# Sequence Changes in a Nanobody Against a Bacillales DUF2019 Domain-Containing Protein

The target was a DUF2019 domain-containing protein from Bacillales, and the binder was a nanobody.

Target sequence: MKNDELIEEYVSLIIEQGKAFEDANDKLNNKLDSRAEKIFEKISKSNQLKKMIMYLNHENDYVKFAVASKVYSFEPELSKEALKKVADGDSLLKMVVEITLNEINN

Starting nanobody, the first reference: QVQLVESGGGLVQAGGSLRLSCAASGSTLSKYVMGWYRQAPGKERELVAAIRWSSGRTYYADSVKGRFTISRDNAKNTVYLQMNSLKPEDTAVYYCAAISETTILSYWGQGTQVTVSS

Predicted structure:
Amino acid sequence: MKNDELIEEYVSLIIEQGKAFEDANDKLNNKLDSRAEKIFEKISKSNQLKKMIMYLNHENDYVKFAVASKVYSFEPELSKEALKKVADGDSLLKMVVEITLNEINN
Amino acid sequence: QVQLVESGGGLVQAGGSLRLSCAASGSTLSKYVMGWYRQAPGKERELVAAIRWSSGRTYYADSVKGRFTISRDNAKNTVYLQMNSLKPEDTAVYYCAAISETTILSYWGQGTQVTVSS
Repeated sequence: MKNDELIEEYVSLIIEQGKAFEDANDKLNNKLDSRAEKIFEKISKSNQLKKMIMYLNHENDYVKFAVASKVYSFEPELSKEALKKVADGDSLLKMVVEITLNEINN
Repeated sequence: QVQLVESGGGLVQAGGSLRLSCAASGSTLSKYVMGWYRQAPGKERELVAAIRWSSGRTYYADSVKGRFTISRDNAKNTVYLQMNSLKPEDTAVYYCAAISETTILSYWGQGTQVTVSS
């Protein structure tokens, strides 16, 4: 439960950060990014990275993107699947993800 | 921290051209995708064109393909949007954005108005 609390806090920050992204709120986005990265460091140091894999299926496109970016090195195929769903969605992220997917394919 | 300043907007007749510039300062752009977004009154912001700074790979919305060109100048830390064959439906505030390749971190410019008259 304590470990799940870190990942749930990370996911909550990413959802909020996605709204800041869409609102073009740079100050809030920067603050949330710093907080999310600090929580991620705690997740990593406590060996909880594999628990993040389930969040590749989260409904929120920003969560899919952020988690895929973090777990790609050891779960590349599931991460690509999540990124493809972001690219097929309606978020402002989709073209960033399309560029990323094309770079992965060379 | 990245600060973005757009310029080059204005009033132009249909069929005309404009070149938008986005000067970036405060950080290297090497880990960012640079994008031009636009927002017409009463509509949601939409992506127009994007360029990955590190590779120079570009993307365009279908509505602007063949008419708009995004480019970069590494020495000036500047992104451009060359807009040709402009149509009234291109009328919008155009925003430059720097978007992290790996997180949701982003920086937005103040926007520059483009008005295309018939």

Structures and binding effects alike came from computational prediction; they are plausible estimates, and nothing here was measured.

## 1. Ser100 to Glu and Ser106 to Phe

Both swaps fell in CDR3. In the reference, Ser100 made only marginal contact with the target's Phe65 and Val96, while Ser106 lay against target Phe21 and hydrogen-bonded to target Asn29. As long as both swaps were included, the binder was predicted to underperform the reference, which was retained. Glu100 found no steady partner. Phe106 spread over target Ala20, Phe21, Asn25, Asp26 and Asn29, but binder Thr103 lost its hydrogen bond to target Asp33. That lost polar contact may have outweighed the added aromatic surface.

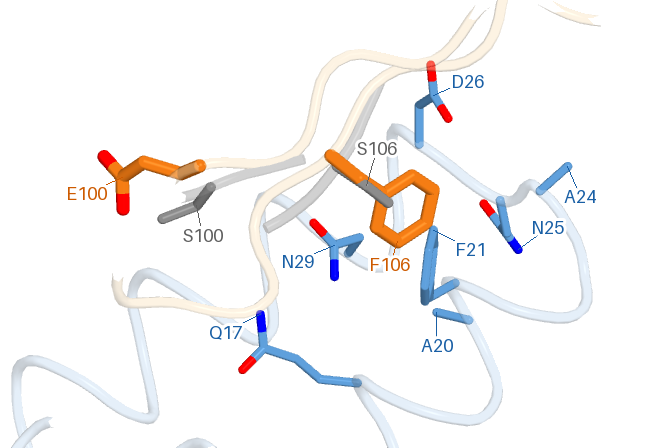
Close-up of Ser106 to Phe and Ser100 to Glu, with the old side chains gray, the new ones orange and target residues including Phe21, Asp26 and Asn29 blue. Throughout, dashed lines are the polar contacts of just the one model drawn; the text follows the consensus of the predictions, so the two can differ.

## 2. Ser55 to Thr, Ile99 to Gln and Ile104 to Val

Ser55, in CDR2, hydrogen-bonded to target Glu103. In CDR3, Ile99 rested on target Phe21 and Val96, and Ile104 sat among target Ile14, Gln17, Phe21 and Tyr62, with a backbone hydrogen bond to Asn29. Relative to the reference, the three swaps together were predicted to strengthen the association with the target, and this mutant became the new reference. Thr55 made only slight contact with Glu103, Gln99 kept Phe21, and Val104 kept everything except Ile14. Binder Trp108 also gained contact with target Leu92. The contacts do not clearly explain the gain, since the swapped residues themselves touched less of the target.

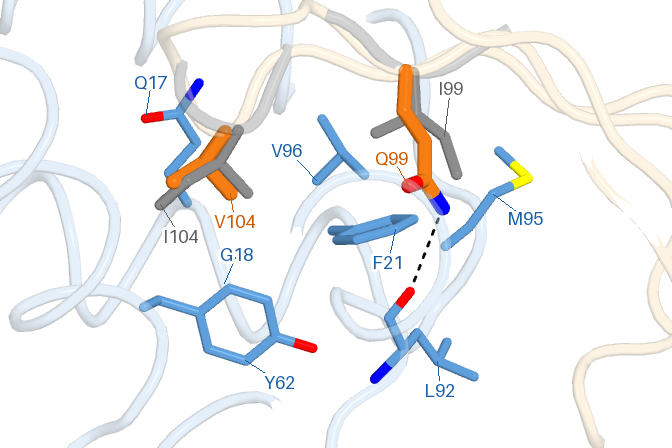
Close-up of Ile104 to Val and Ile99 to Gln, with target residues including Gln17, Phe21, Tyr62 and Val96.

## 3. Glu101 to Asp and Thr103 to Tyr

In CDR3, Glu101 only grazed target Phe65, Ser69 and Val96, whereas Thr103 hydrogen-bonded to target Asp33. The double mutant, set against the reference, was predicted to be a weaker binder of the target, so neither swap was kept. Asp101 remained peripheral. Tyr103 lay against target Glu37 instead of bonding to Asp33, and binder Tyr37 lost its hydrogen bond to the backbone of target Leu92. The larger residue at 103 probably gave up a useful polar contact for a less productive one.

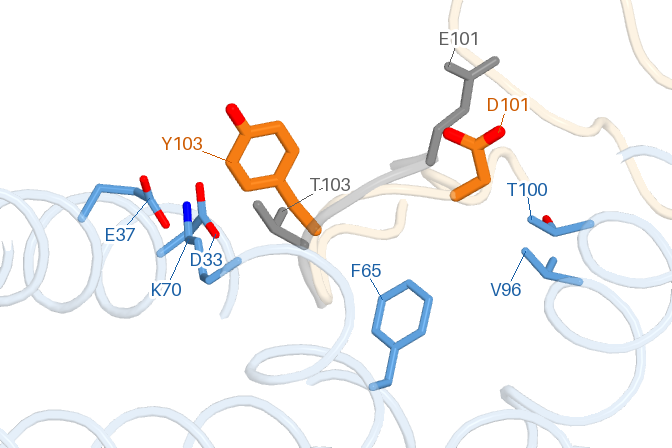
Close-up of Thr103 to Tyr and Glu101 to Asp, with target residues including Asp33, Glu37 and Phe65.

## 4. Arg57 to Phe, Glu101 to Met and Leu105 to Tyr

Arg57, in CDR2, lay against target Glu103. Glu101 was again peripheral, and Leu105, in CDR3, covered target Asn29, Asn30 and Asp33. With the three swaps in place, the target was predicted to be engaged far worse than by the reference, which stood. Phe57 moved onto target Ile99 and Asn102, Met101 reached Thr100 and Glu103, and Tyr105 hydrogen-bonded to Asn30. Binder Tyr107 lost its contacts with target Asp26 and Asn30. One likely cost was at position 57, where phenylalanine can neither balance the charge of Glu103 nor hydrogen-bond to it.

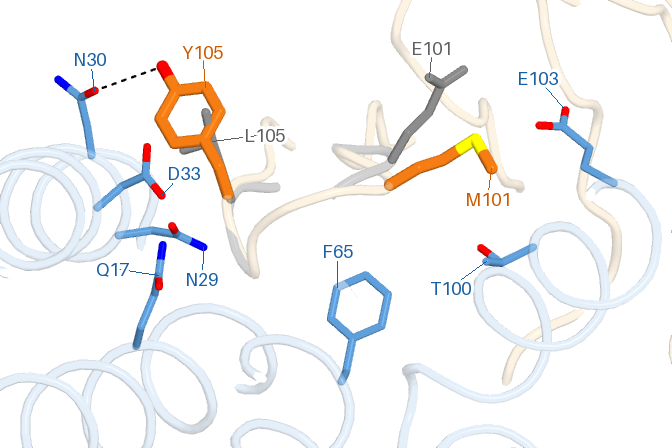
Close-up of Leu105 to Tyr and Glu101 to Met, with target residues including Asn30, Asp33, Thr100 and Glu103.

## 5. Gln99 to Gly and Thr103 to Ser

Gln99 lay against target Phe21, and Thr103 hydrogen-bonded to target Asp33; both belong to CDR3. Should this pair have been adopted, the target was predicted to be held more weakly, and the reference remained unchanged. Ser103 preserved the bond to Asp33. Gly99 made only faint contact with target Met95 and Val96, and the backbone hydrogen bond from binder Thr102 to target Ser69 disappeared. Since glycine has no side chain to cover Phe21, the swap at 99 is the likelier source of the loss, though the pair was not separated.

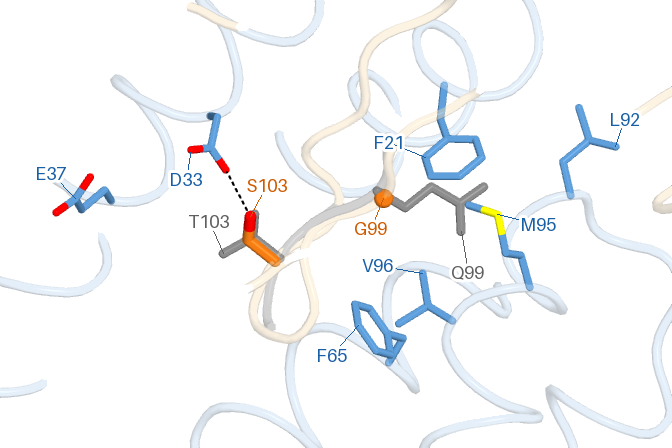
Close-up of Gln99 to Gly and Thr103 to Ser, with target residues including Phe21, Asp33 and Val96.

## 6. Arg57 to Ser, Ser100 to Gly and Ser106 to Asn

Arg57 contacted target Glu103 from CDR2. In CDR3, Ser100 was peripheral, and Ser106 touched target Phe21 while hydrogen-bonding to Asn29. With the three swaps installed, the binder was predicted to prove inferior, and none was carried forward. Ser57 hydrogen-bonded to Glu103, Gly100 stayed peripheral, and Asn106 kept Phe21 but not the bond to Asn29. Elsewhere, binder Arg52 lost contact with target Ile99, while Gln99 gained a hydrogen bond to the backbone of Val96. With gains and losses mixed, the contacts do not single out a cause.

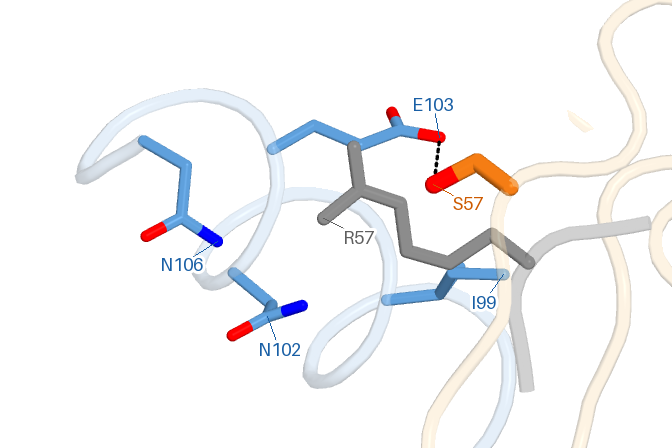
Close-up of Arg57 to Ser, with target residues Ile99, Asn102, Glu103 and Asn106.

## 7. Ile51 to Leu, Thr55 to Glu and Leu105 to Gln

Ile51 and Thr55, both in CDR2, made slight contact with target Ile99 and Glu103 respectively. Leu105 in CDR3 covered target Asn29, Asn30 and Asp33. As long as these swaps were included, the binder was expected to underperform the reference, which was kept. Leu51 changed little. Glu55 placed a negative charge close to Glu103, and Gln105 gained a hydrogen bond to Asn30 while losing contact with Asn29. Repulsion between the two glutamates probably contributed.

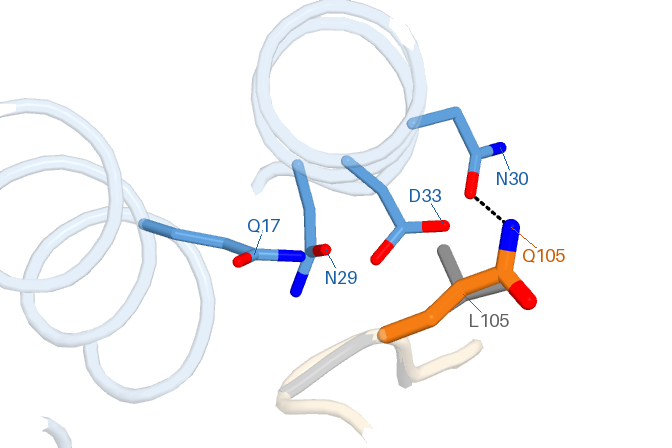
Close-up of Leu105 to Gln, with target residues Gln17, Asn29, Asn30 and Asp33.

## 8. Gln99 to Tyr, Thr103 to Ile and Leu105 to His

All three positions lie in CDR3: Gln99 on target Phe21, Thr103 bonded to Asp33, and Leu105 against Asn29, Asn30 and Asp33. Relative to the reference, the swaps were predicted to weaken the association with the target by a large margin, and they were dropped. The model did not settle on a reliable placement for the new side chains, so no contact-level explanation can be offered.

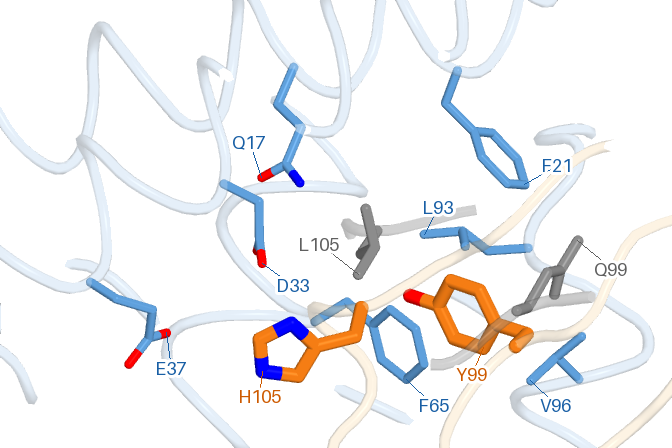
Close-up of Leu105 to His and Gln99 to Tyr, with target residues including Phe21, Asp33, Phe65 and Val96.

## 9. Gln99 to Asp and Leu105 to Phe

The same reference contacts were at stake: Gln99 with target Phe21, and Leu105 with Asn29, Asn30 and Asp33. The double mutant, set against the reference, was predicted to be a far weaker binder of the target, leaving the reference in place. Here too the predicted arrangement was unreliable, and the two swaps cannot be judged separately.

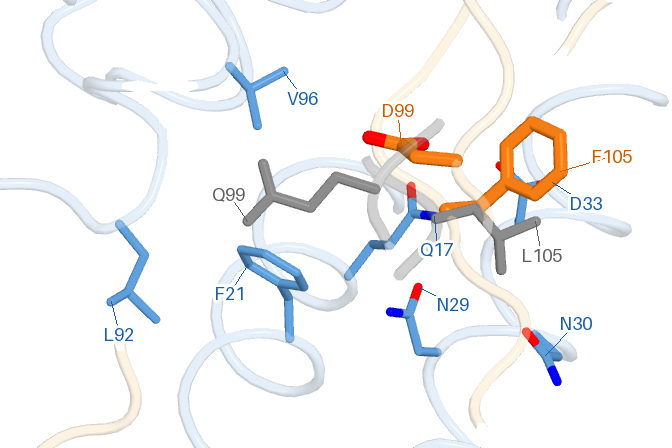
Close-up of Leu105 to Phe and Gln99 to Asp, with target residues including Phe21, Asn30, Asp33 and Val96.

## 10. Ala97 to Phe, Gln99 to Met and Ser106 to Thr

At the start of CDR3, Ala97 just reached target Met95. Gln99 lay on target Phe21, and Ser106 touched Phe21 and hydrogen-bonded to Asn29. With these swaps in place, the target was predicted to be engaged far worse than by the reference, which was retained. Phe97 only skimmed Val96, Met99 left Phe21 for Phe65, Leu93 and Val96, and Thr106 kept Phe21 without the bond to Asn29. Binder Tyr59 also lost contact with target Glu98. Met99's new hydrophobic contacts brought no predicted benefit, and the listed losses seem too small to explain the size of the drop.

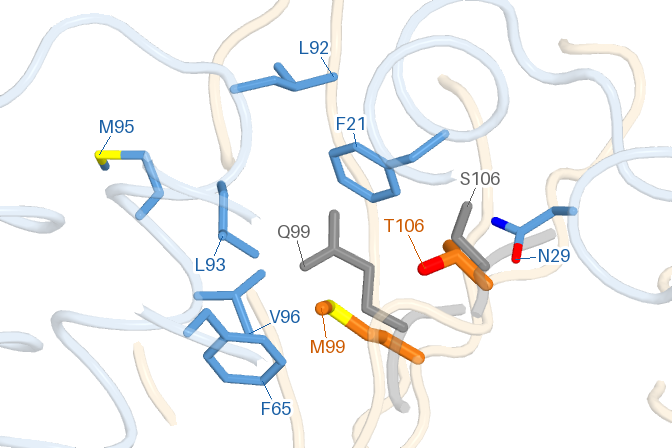
Close-up of Gln99 to Met and Ser106 to Thr, with target residues including Phe21, Phe65, Leu93 and Val96.

## 11. Arg57 to Thr and Glu101 to Tyr

Arg57 in CDR2 lay against target Glu103, and Glu101 in CDR3 remained at the margin near Phe65, Ser69 and Val96. Should the pair have been adopted, the target was predicted to be held more tightly; both swaps were therefore carried into the new reference. Thr57 contacted target Ile99 and Glu103 and hydrogen-bonded to the latter, while Tyr101 stayed peripheral. Threonine's mix of a methyl and a hydroxyl group plausibly suited that pair of neighbors, although Tyr101 may have contributed.

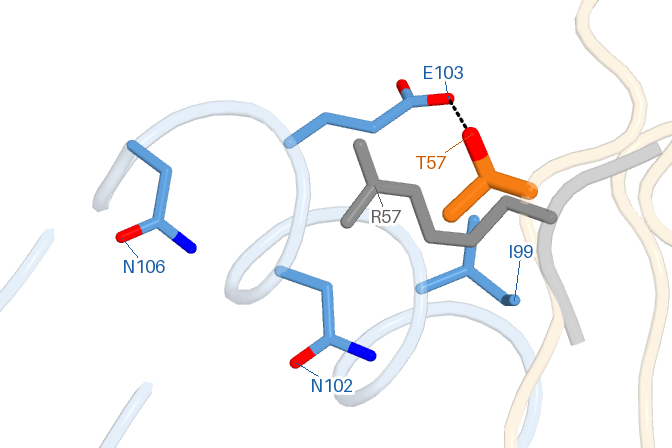
Close-up of Arg57 to Thr, with target residues Ile99, Asn102, Glu103 and Asn106.

## 12. Met34 to Leu and Thr103 to Phe

Met34, in CDR1, made slight contact with target Met95; Thr103 in CDR3 hydrogen-bonded to Asp33. With the pair installed, the binder was predicted to prove greatly inferior, and the reference was unchanged. Leu34 behaved like Met34. Phe103 made only weak contact with target Asp33 and Phe65, and binder Trp108 lost its hydrogen bonds to Phe21 and Asp26. Phenylalanine's side chain cannot hydrogen-bond to Asp33, which probably accounts for part of the loss.

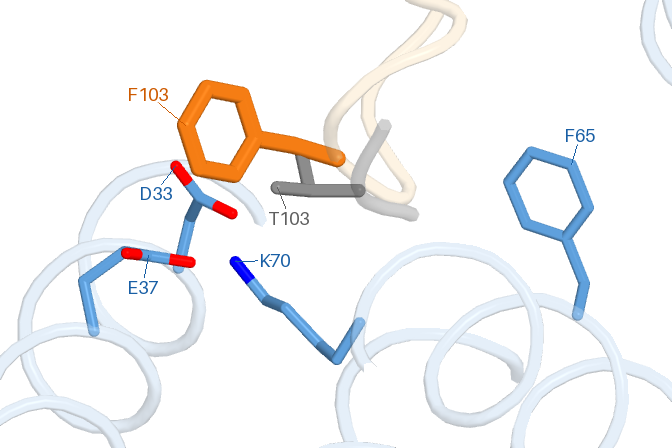
Close-up of Thr103 to Phe, with target residues Asp33, Glu37, Phe65 and Lys70.

## 13. Val33 to Tyr, Val104 to Leu and Ser106 to Asn

Val33 in CDR1 rested on target Met95, Val96 and Ile99. In CDR3, Val104 contacted Gln17, Phe21 and Tyr62, and Ser106 touched Phe21 and bonded to Asn29. As long as the three swaps were included, the binder was predicted to fall far behind the reference, so none was retained. Tyr33 gained a hydrogen bond to target Thr100, Leu104 shifted toward Phe65 and Leu93, and Asn106 lost its bond to Asn29. Binder Tyr37 lost its contacts with Leu92 and Met95. The larger side chains may have disturbed a close fit.

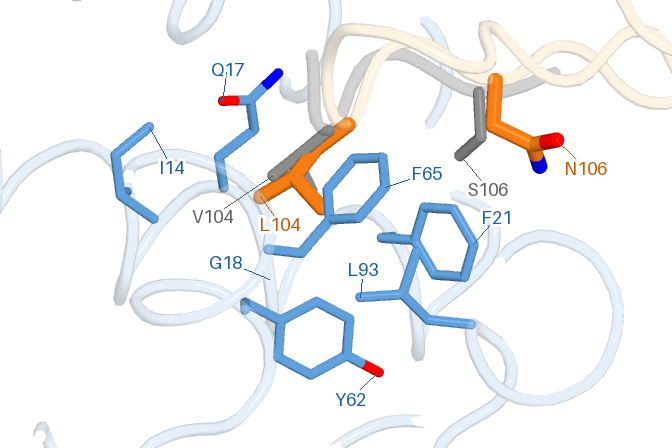
Close-up of Val104 to Leu and Ser106 to Asn, with target residues including Gln17, Phe21, Tyr62 and Phe65.

## 14. Met34 to Leu and Ser106 to Gly

Met34 again lay at the edge of target Met95, and Ser106 still contacted Phe21 and hydrogen-bonded to Asn29. Relative to the reference, this pair was predicted to strengthen the association with the target, and both swaps entered the new reference. Leu34 kept the same slight contact, while Gly106 came only loosely near Phe21, Asp26 and Asn29. The contacts do not explain the improvement, which came despite the loss of the serine's hydrogen bond.

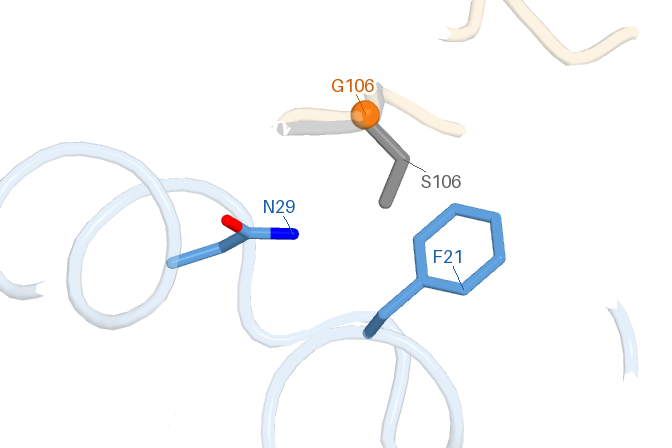
Close-up of Ser106 to Gly, with target residues Phe21 and Asn29.

## 15. Arg52 to Ser and Thr103 to Ser

Arg52 in CDR2 contacted target Ile99 and formed a salt bridge with Glu103; Thr103 in CDR3 hydrogen-bonded to Asp33. The double mutant, set against the reference, was predicted to be an equivalent binder of the target, and the reference was kept. Ser52 hydrogen-bonded to Glu103, Ser103 retained the bond to Asp33, and binder Tyr101 gained contact with Ile99 and Glu103. These polar and neighboring contacts may have compensated for the lost salt bridge.

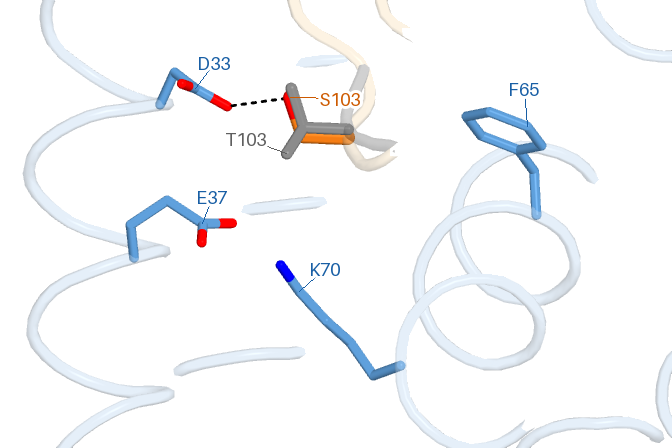
Close-up of Thr103 to Ser, with target residues Asp33, Glu37, Phe65 and Lys70.

## 16. Tyr59 to Leu and Tyr107 to Phe

Tyr59 in CDR2 lay against target Glu98, and Tyr107 in CDR3 contacted Asp26 and hydrogen-bonded to Asn30. With both swaps in place, the target was predicted to be engaged about as well as by the reference, which was not replaced. Leu59 kept Glu98 and added Ile99; Phe107 kept Asp26 without the bond to Asn30. Gaining a hydrophobic contact at 59 may have offset losing a polar one at 107.

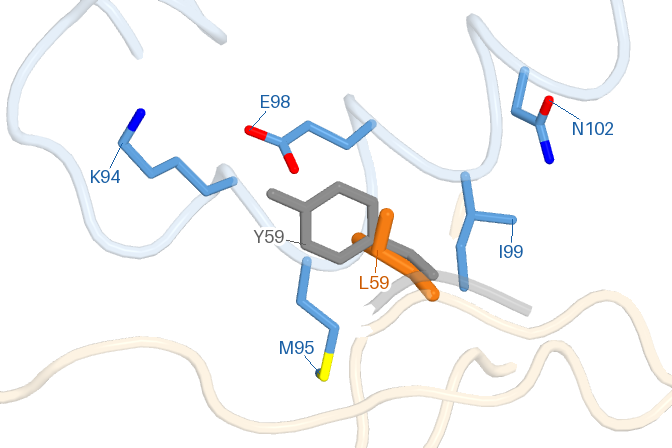
Close-up of Tyr59 to Leu, with target residues including Met95, Glu98, Ile99 and Asn102.

## Final design

The best design overall was the mutant from section 14, predicted to bind far better than the starting nanobody. It combined Met34 to Leu, Ser55 to Thr, Arg57 to Thr, Ile99 to Gln, Glu101 to Tyr, Ile104 to Val and Ser106 to Gly.

Final nanobody: QVQLVESGGGLVQAGGSLRLSCAASGSTLSKYVLGWYRQAPGKERELVAAIRWSTGTTYYADSVKGRFTISRDNAKNTVYLQMNSLKPEDTAVYYCAAQSYTTVLGYWGQGTQVTVSS

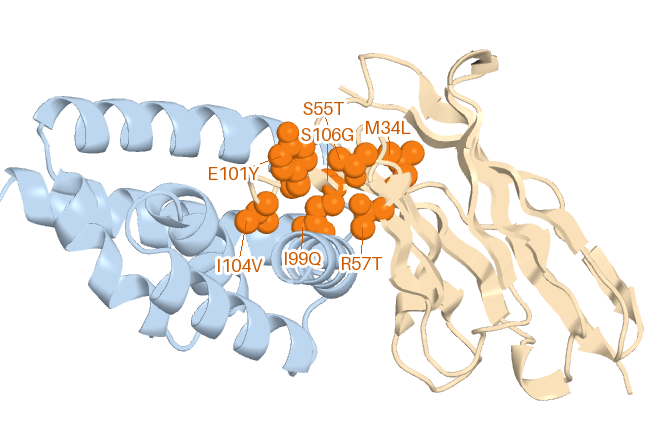
The whole final complex, with the target pale blue, the binder pale orange and the side chains that differ from the start shown as orange spheres.

## What this target wants from a binder

The predictions favor a CDR3 that pairs compact hydrophobic residues with a well-placed hydroxyl. Val104 suited the surface around target Gln17 and Tyr62, and Leu105 covered Asn29, Asn30 and Asp33; every replacement tried at 105 accompanied a loss, though never alone. At 103, a small hydroxyl residue facing Asp33 is favored: serine was tolerated in one pairing, while tyrosine, isoleucine and phenylalanine appeared only in weaker mutants. Gln99 is the safest choice near Phe21, and glycine at 106 was favored alongside Leu34.

In CDR2, the predictions favor side chains that can satisfy target Glu103. Thr57 did so in an improved mutant, but serine there appeared in a weaker one, so a hydroxyl alone is no guarantee. Arg52 offers a salt bridge, yet it may be replaceable. A negative charge at 55 is best avoided, as is phenylalanine at 57. Val33 is the cautious choice against Val96 and Ile99. Around these positions, Tyr37 and Trp108 support the interface through Leu92, Phe21 and Asp26, and swaps that disturb them deserve suspicion. Most swaps were tested together, so these preferences remain provisional.